# Pairing a minibinder with a strand of a Streptomyces methyltransferase domain

The starting design was a 64-residue minibinder set against a methyltransferase type 12 domain-containing protein from Streptomyces. All structures and binding outcomes described here were predicted from models, not measured.

Target sequence: MTAVERARWEHHFARGRGFRGVAERELRLLGEAVRPRAGARALDIGCGLGTYAAALAGLGYDTLAVDWAHAAVAATRDRYAGLEPRLRVRRLDFEDADEVAARLPRAGFDLVTMRLVLAFMTDKRAVADRVRGLLAPGGAWVVTTPLVERLPPDRRFIGLTTEDVAVVTEGWARGEWYDLEAGGVRCFVLRV

Starting binder sequence: MRLLFTEEFEVPRSRPQEALFDLVWDVRRDHRDLHDLRIRWEKLPFRDPRPGLVRYRVEIFLID

The binder's second strand ran alongside a target strand, with backbone hydrogen bonds from binder I39, W41 and K43 to target W177, G175 and A173, respectively. Its first helix lay over target V165, T169 and W177, and salt bridges flanked this core.

Each variant was compared with the template, the best design up to that point, which was initially the starting design. Replacements always refer to the binder, and residues numbered above 64 always belong to the target.

## The paired strand and the neighboring helix

The first variant was Q17->S + F21->M + W41->G. In the helix, Q17 had touched T169, and F21 had covered V165 and W177. In the strand, W41 had rested against G175, E176, W177 and L190. Predicted affinity fell steeply, and the binder could not be placed reliably. Glycine removes the large indole ring and favors strands poorly, making it a plausible cause, although the helix replacements may have contributed.

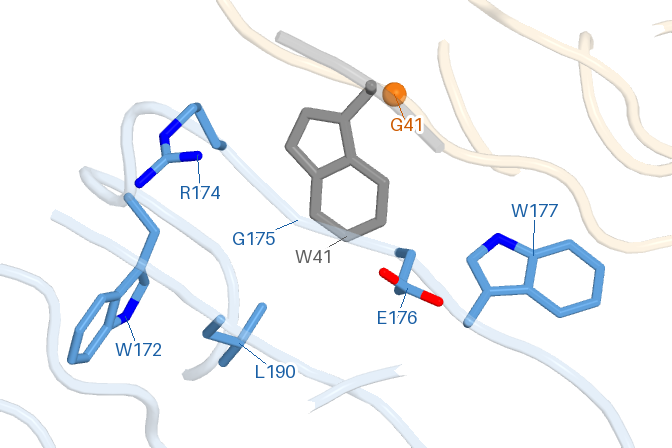
W41->G, laid onto the earlier design's pose near target G175, W177 and L190, with the old side chain gray, the new residue orange and target residues blue. Here and below, any dashes link polar atoms that lie close in one sampled model; the text follows the consensus of the predictions, so the two can differ.

Q17->H + V24->I + I39->Y changed the contact with T169 and two residues lying against W177, helix V24 and strand I39. Predicted affinity held level. H17 hydrogen-bonded to T169 and reached A166 and E170, while Y39 kept the strand pairing and the W177 contact. However, I24 only grazed W177, F21 lost it, and binder R28 lost its salt bridge to D179. Gains and losses may have canceled.

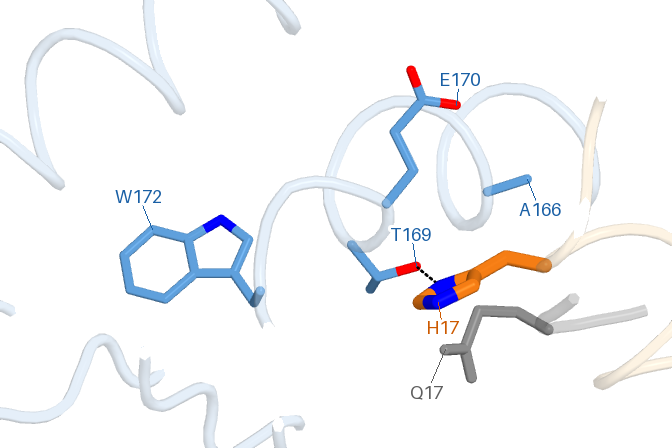
Q17->H beside target A166, T169 and E170.

R15->A + R28->K + R38->K replaced three arginines. In the helix, R15 had paired with E163, and binder R28 with D179, despite nearby positive R150 and R186. Strand R38 had bridged target E32 and E176, hydrogen-bonded to the backbone of target L29, and leaned on E176 and Y178. The predicted stability of the complex hardly changed. A15 and K28 formed no salt bridges, and K38 retained only the E176 and Y178 interactions. The lost ion pairs apparently added little, as is common where water competes for charged groups.

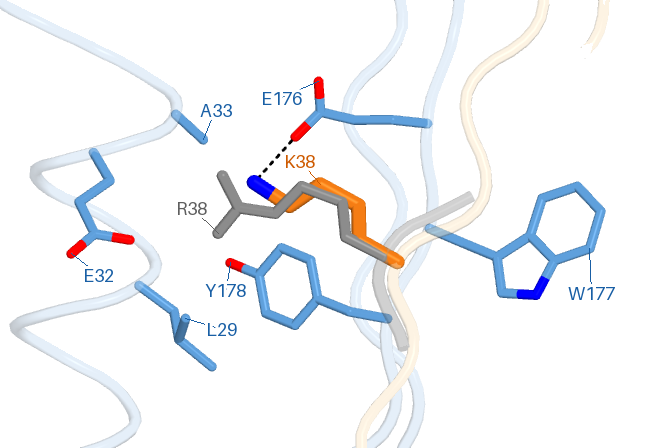
R38->K among target L29, E32, E176 and Y178.

Q17->H + V24->Y + W41->K again altered the helix contacts with T169 and W177, along with the tryptophan over G175 and L190. The combination was predicted to destabilize the complex severely, and no dependable binding mode emerged. H17 had been tolerated earlier, so suspicion fell on the bulky tyrosine and on lysine, which offers a flexible, charged chain in place of a flat ring.

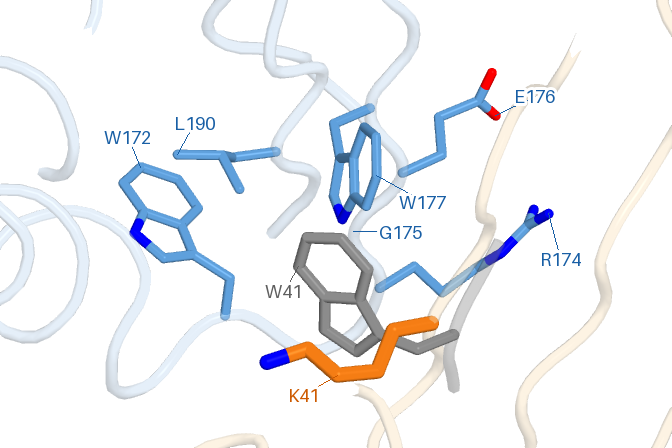
W41->K with target G175, E176, W177 and L190.

In L37->M + I39->D + I63->V, strand L37 had only brushed W177, Y178 and D179, I39 had paired with W177, and loop I63 had touched target L29. Predicted affinity dropped sharply, leaving the binder's position uncertain. Aspartate was the likeliest culprit, since it is a poor strand former and would put a charge against the tryptophan ring.

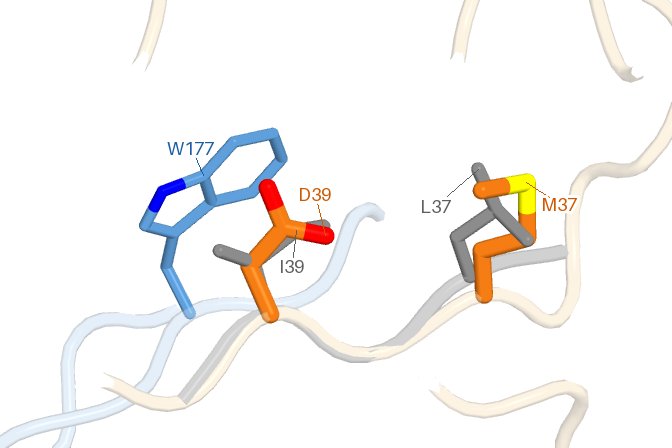
I39->D and L37->M near target W177.

## Side chains around E176 and Y178

R40->L + I63->V changed a strand arginine that lay along E176 and formed a salt bridge with it, plus the loop contact with target L29. Predicted affinity fell. L40 still touched E176 and V63 still touched target L29, while W41 exchanged its E176 contact for W172. The missing salt bridge offered a reasonable explanation, though its effect was not isolated.

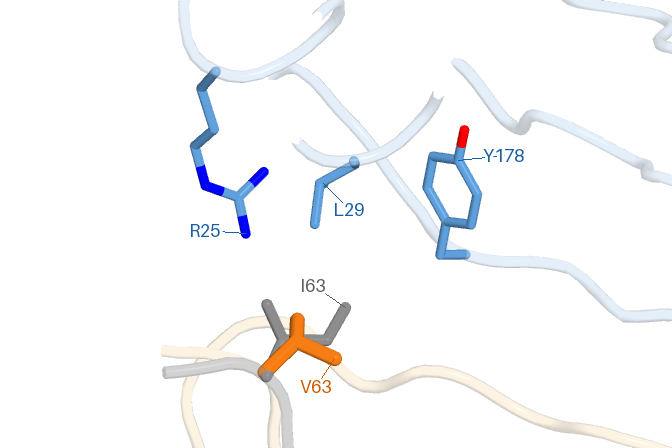
I63->V with target R25, L29 and Y178.

L37->F + R38->K combined the light strand contact at W177 through D179 with the arginine that reached target L29, E32, E176 and Y178. The complex was predicted to be about as stable as before. F37 remained at the margin, and K38 kept the E176 salt bridge and Y178 contact. Once again, the arginine's longer reach seemed dispensable.

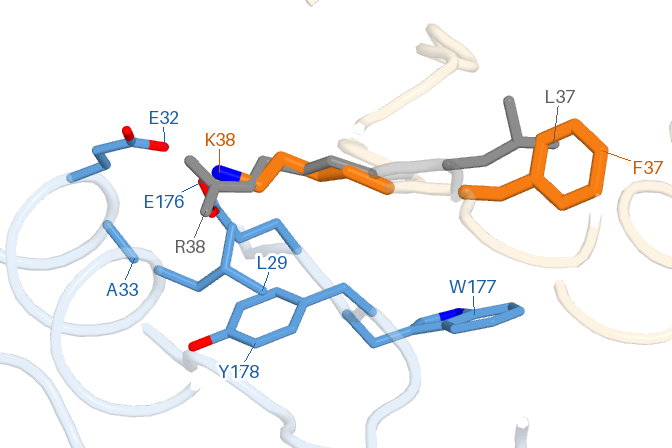
R38->K and L37->F with target L29, E32, E176 and Y178.

F21->V + R38->L + I39->V shortened the same arginine and two residues on W177, of which F21 had also covered V165. This variant was predicted to stabilize the complex and became the template. L38 lay against E176 and Y178, V39 preserved the strand pairing, and V21 still touched W177. Q17 now reached V165 and hydrogen-bonded to W177, binder R28 was no longer close to R186, and W41 traded E176 and W177 for W172. Smaller side chains may have let the helix settle more closely, but no single replacement could be credited.

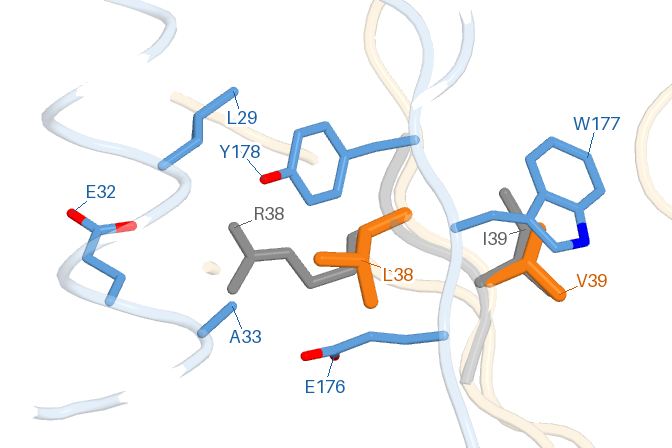
R38->L and I39->V beside target E176, W177 and Y178.

Next came D36->E + R40->V + D64->N. Loop D36 had formed a salt bridge with target R25, R40 had formed one with E176, and terminal D64 had grazed target R28. Predicted affinity declined. E36 kept its bridge and N64 gained a backbone hydrogen bond to target R28, but V40 could only touch E176. As with leucine, the lost charge at position 40 was a possible cause.

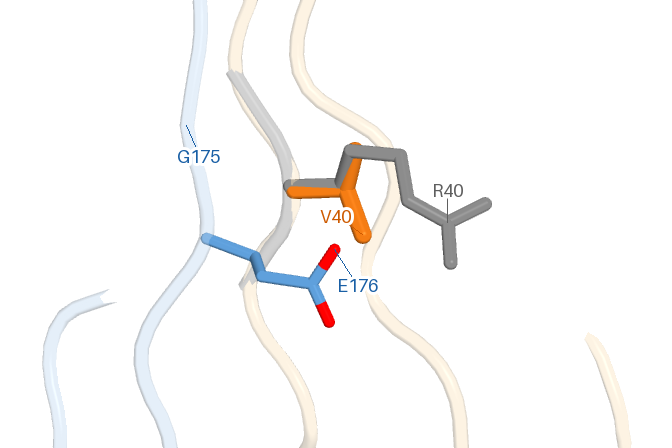
R40->V next to target G175 and E176.

## The surface around R174 and G175

V24->L + W41->N + E42->F altered the helix contact with W177 and two strand residues. In this template W41 had covered W172 through G175 and L190, and E42 had lain against R174. Predicted affinity fell far below the template's, with no trustworthy placement of the binder. Asparagine, small and polar, probably could not replace the indole surface, consistent with the glycine and lysine variants.

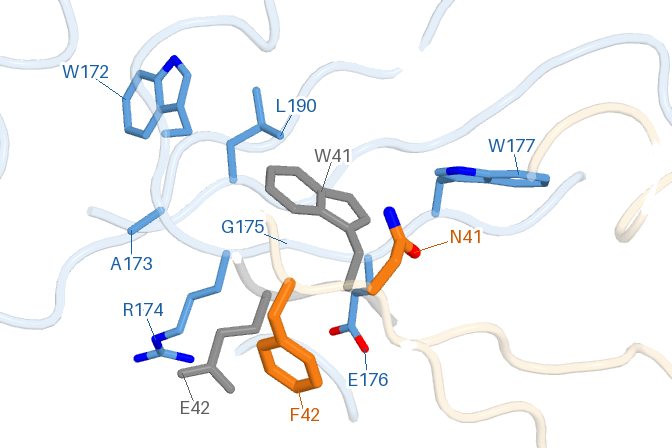
W41->N and E42->F, laid onto the earlier design's pose near target R174, G175 and L190.

E18->D + W41->F changed that tryptophan and a helix glutamate that had touched T162 while sitting near the like-charged E149. The pair was predicted to destabilize the complex. F41 kept the backbone bond to G175 and covered R174 through W177, but missed L190. D18 scarcely reached T162, and Q17 lost its V165 contact and W177 hydrogen bond. An aromatic ring seemed enough to preserve the binding mode, although the smaller ring or the shorter acid may have loosened the fit.

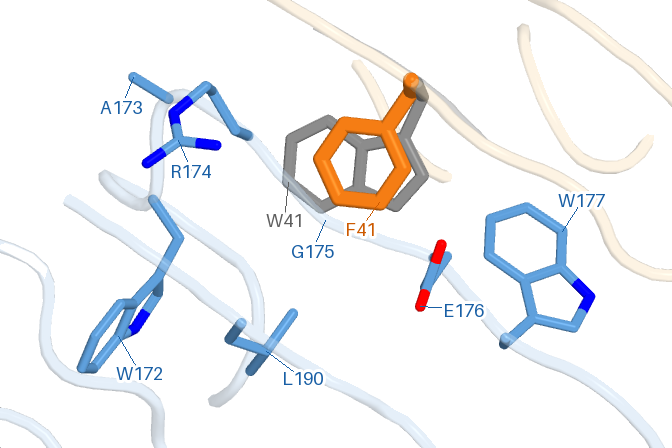
W41->F among target R174, G175, W177 and L190.

P16->L + E42->R replaced a helix proline with no persistent target contact and the strand glutamate against R174. Predicted affinity rose, and both replacements entered the template. L16 stayed clear of the target, and R42 lay along R174 despite their like charges. Binder R13 gained contact with E170, Q17 hydrogen-bonded to T169, and W41 regained E176 while leaving W172 and A173; E18 lost T162. Removing proline may have improved the helix, but the replaced residues' own contacts did not explain the gain.

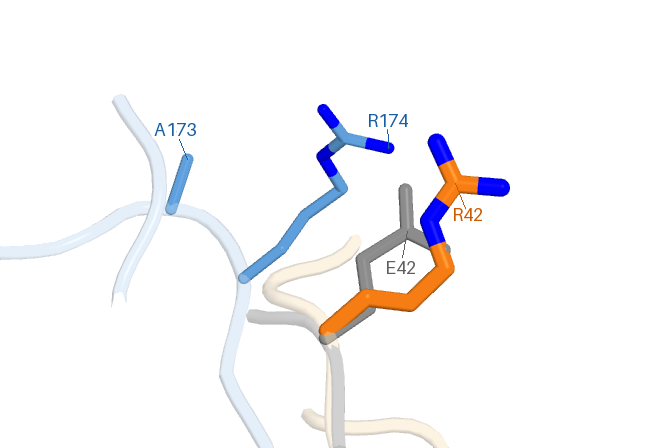
E42->R beside target A173 and R174.

R40->V + K43->A + P49->V involved the salt bridge to E176, the strand residue paired with A173, and a loop proline away from the target. Predicted affinity was essentially unchanged. V40 touched E176 without a salt bridge, A43 kept both the backbone bond and the contact with A173, and V49 made no lasting contact. The bridge at position 40 was therefore not essential here, although the other replacements might have offset its loss.

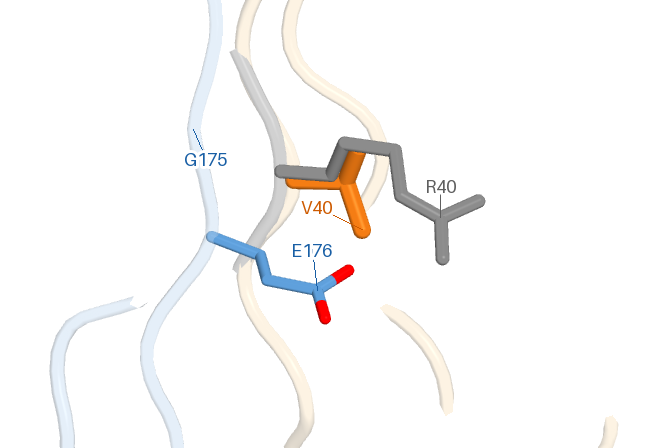
R40->V with target G175 and E176.

## The helix, the strand ends and the flanking loops

In S14->E + V24->I + V39->D, helix S14 had skimmed A166 and E170, while V24 and the strand-paired V39 had rested on W177. The variant was predicted to destabilize the complex greatly, and the model gave no reliable arrangement. I24 had been tolerated before, whereas aspartate at 39 had now accompanied a large loss twice. Charge against W177 was again the likely problem, perhaps compounded by repulsion between E14 and E170.

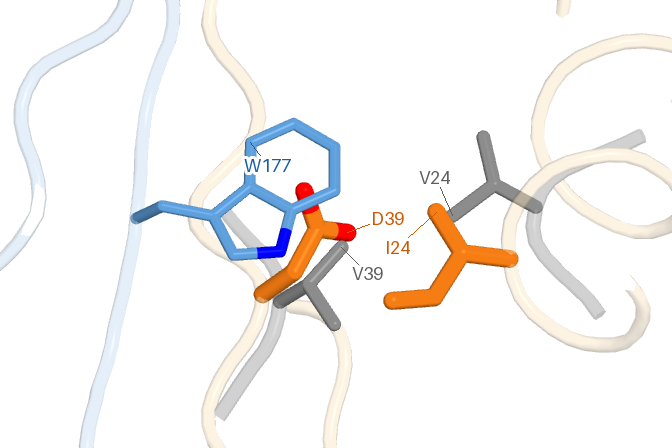
V39->D and V24->I near target W177.

D30->K + L37->F + K43->A changed a helix aspartate without steady contacts, the leucine skirting W177 through D179, and the lysine paired with A173. Predicted affinity increased, making this the template. K30 did not engage the target, F37 remained peripheral, and A43 kept the pairing. I63 gained contact with Y178, while Q17 lost its hydrogen bond to T169. F37 and A43 had each appeared in neutral variants, and the contacts left the source of the improvement unclear.

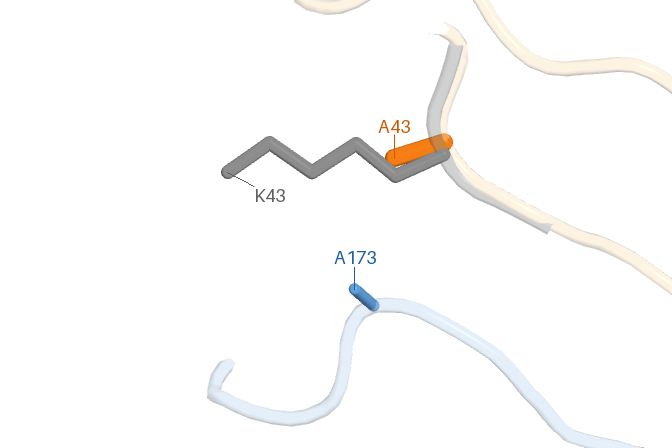
K43->A beside target A173.

D36->E + D64->N revisited the loop salt bridge to target R25 and the faint terminal contact with target R28. Predicted affinity stayed about the same. E36 kept the bridge, N64 brushed both arginines, and I63 moved from Y178 to target L29. This suggested that R40->V had driven the earlier decline when it accompanied this pair, though the template had since changed.

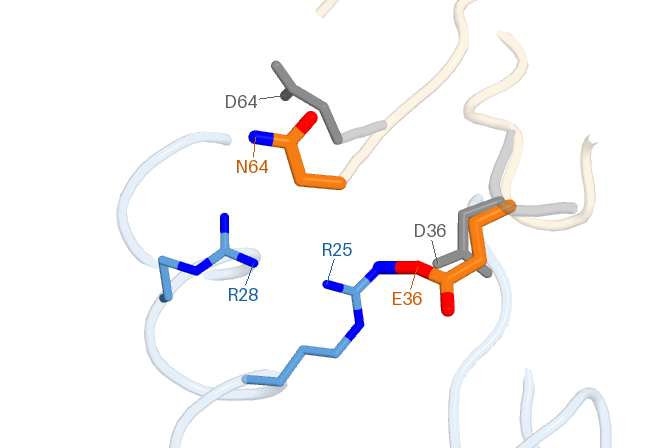
D36->E and D64->N near target R25 and R28.

R13->P + F37->L + P45->D altered a helix arginine that by now only grazed E170, the marginal strand phenylalanine, and a loop proline without lasting contacts. The predicted stability of the complex was little affected, and the template stood. P13 rested against E170, L37 touched the target as lightly as F37 had, and D45 remained clear. Position 37 appeared to accept either hydrophobic residue.

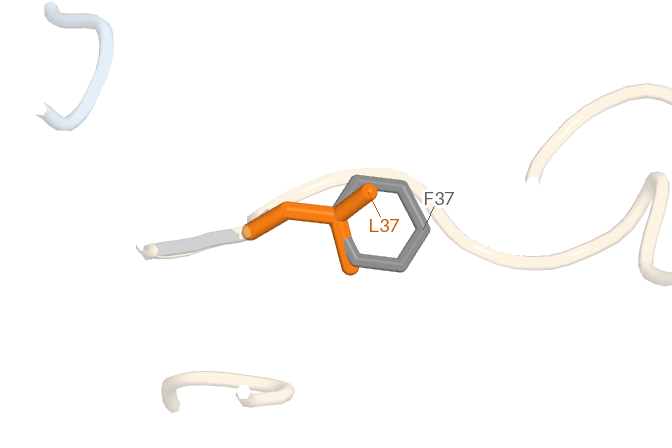
F37->L, with no target residue close enough to be drawn.

## What the interface favors

The best design carried P16->L + F21->V + D30->K + L37->F + R38->L + I39->V + E42->R + K43->A. Its predicted affinity was far above that of the starting design, and its interface was modeled with confidence.

Final binder sequence: MRLLFTEEFEVPRSRLQEALVDLVWDVRRKHRDLHDFLVRWRALPFRDPRPGLVRYRVEIFLID

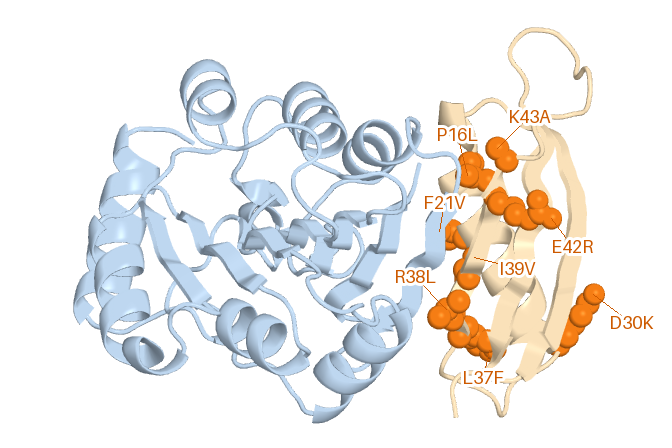
The final complex, with the target pale blue, the binder pale orange and side chains that differ from the start as orange spheres.

The predictions favor a binder strand whose positions 39, 41 and 43 pair through the backbone with target W177, G175 and A173. Position 41 is best served by tryptophan, which reaches L190, and position 39 by a hydrophobic strand former such as valine against W177. Alanine suffices at 43, and leucine at 38 covers E176 and Y178 without needing a charge. In the helix, the favored arrangement has compact hydrophobic residues at 21 and 24, with V24 against W177, and a polar residue at 17, where glutamine touches V165 and T169 and hydrogen-bonds to W177.

At the edges, arginine at 40 is worth keeping opposite E176, though its predicted benefit depends on context. An acid at 36 complements target R25, and a hydrophobic residue at 63 can rest on Y178 or target L29. Since replacements were tested in groups, these preferences remain inferences. The predictions argue most consistently against aspartate at 39 and against giving up the aromatic ring at 41.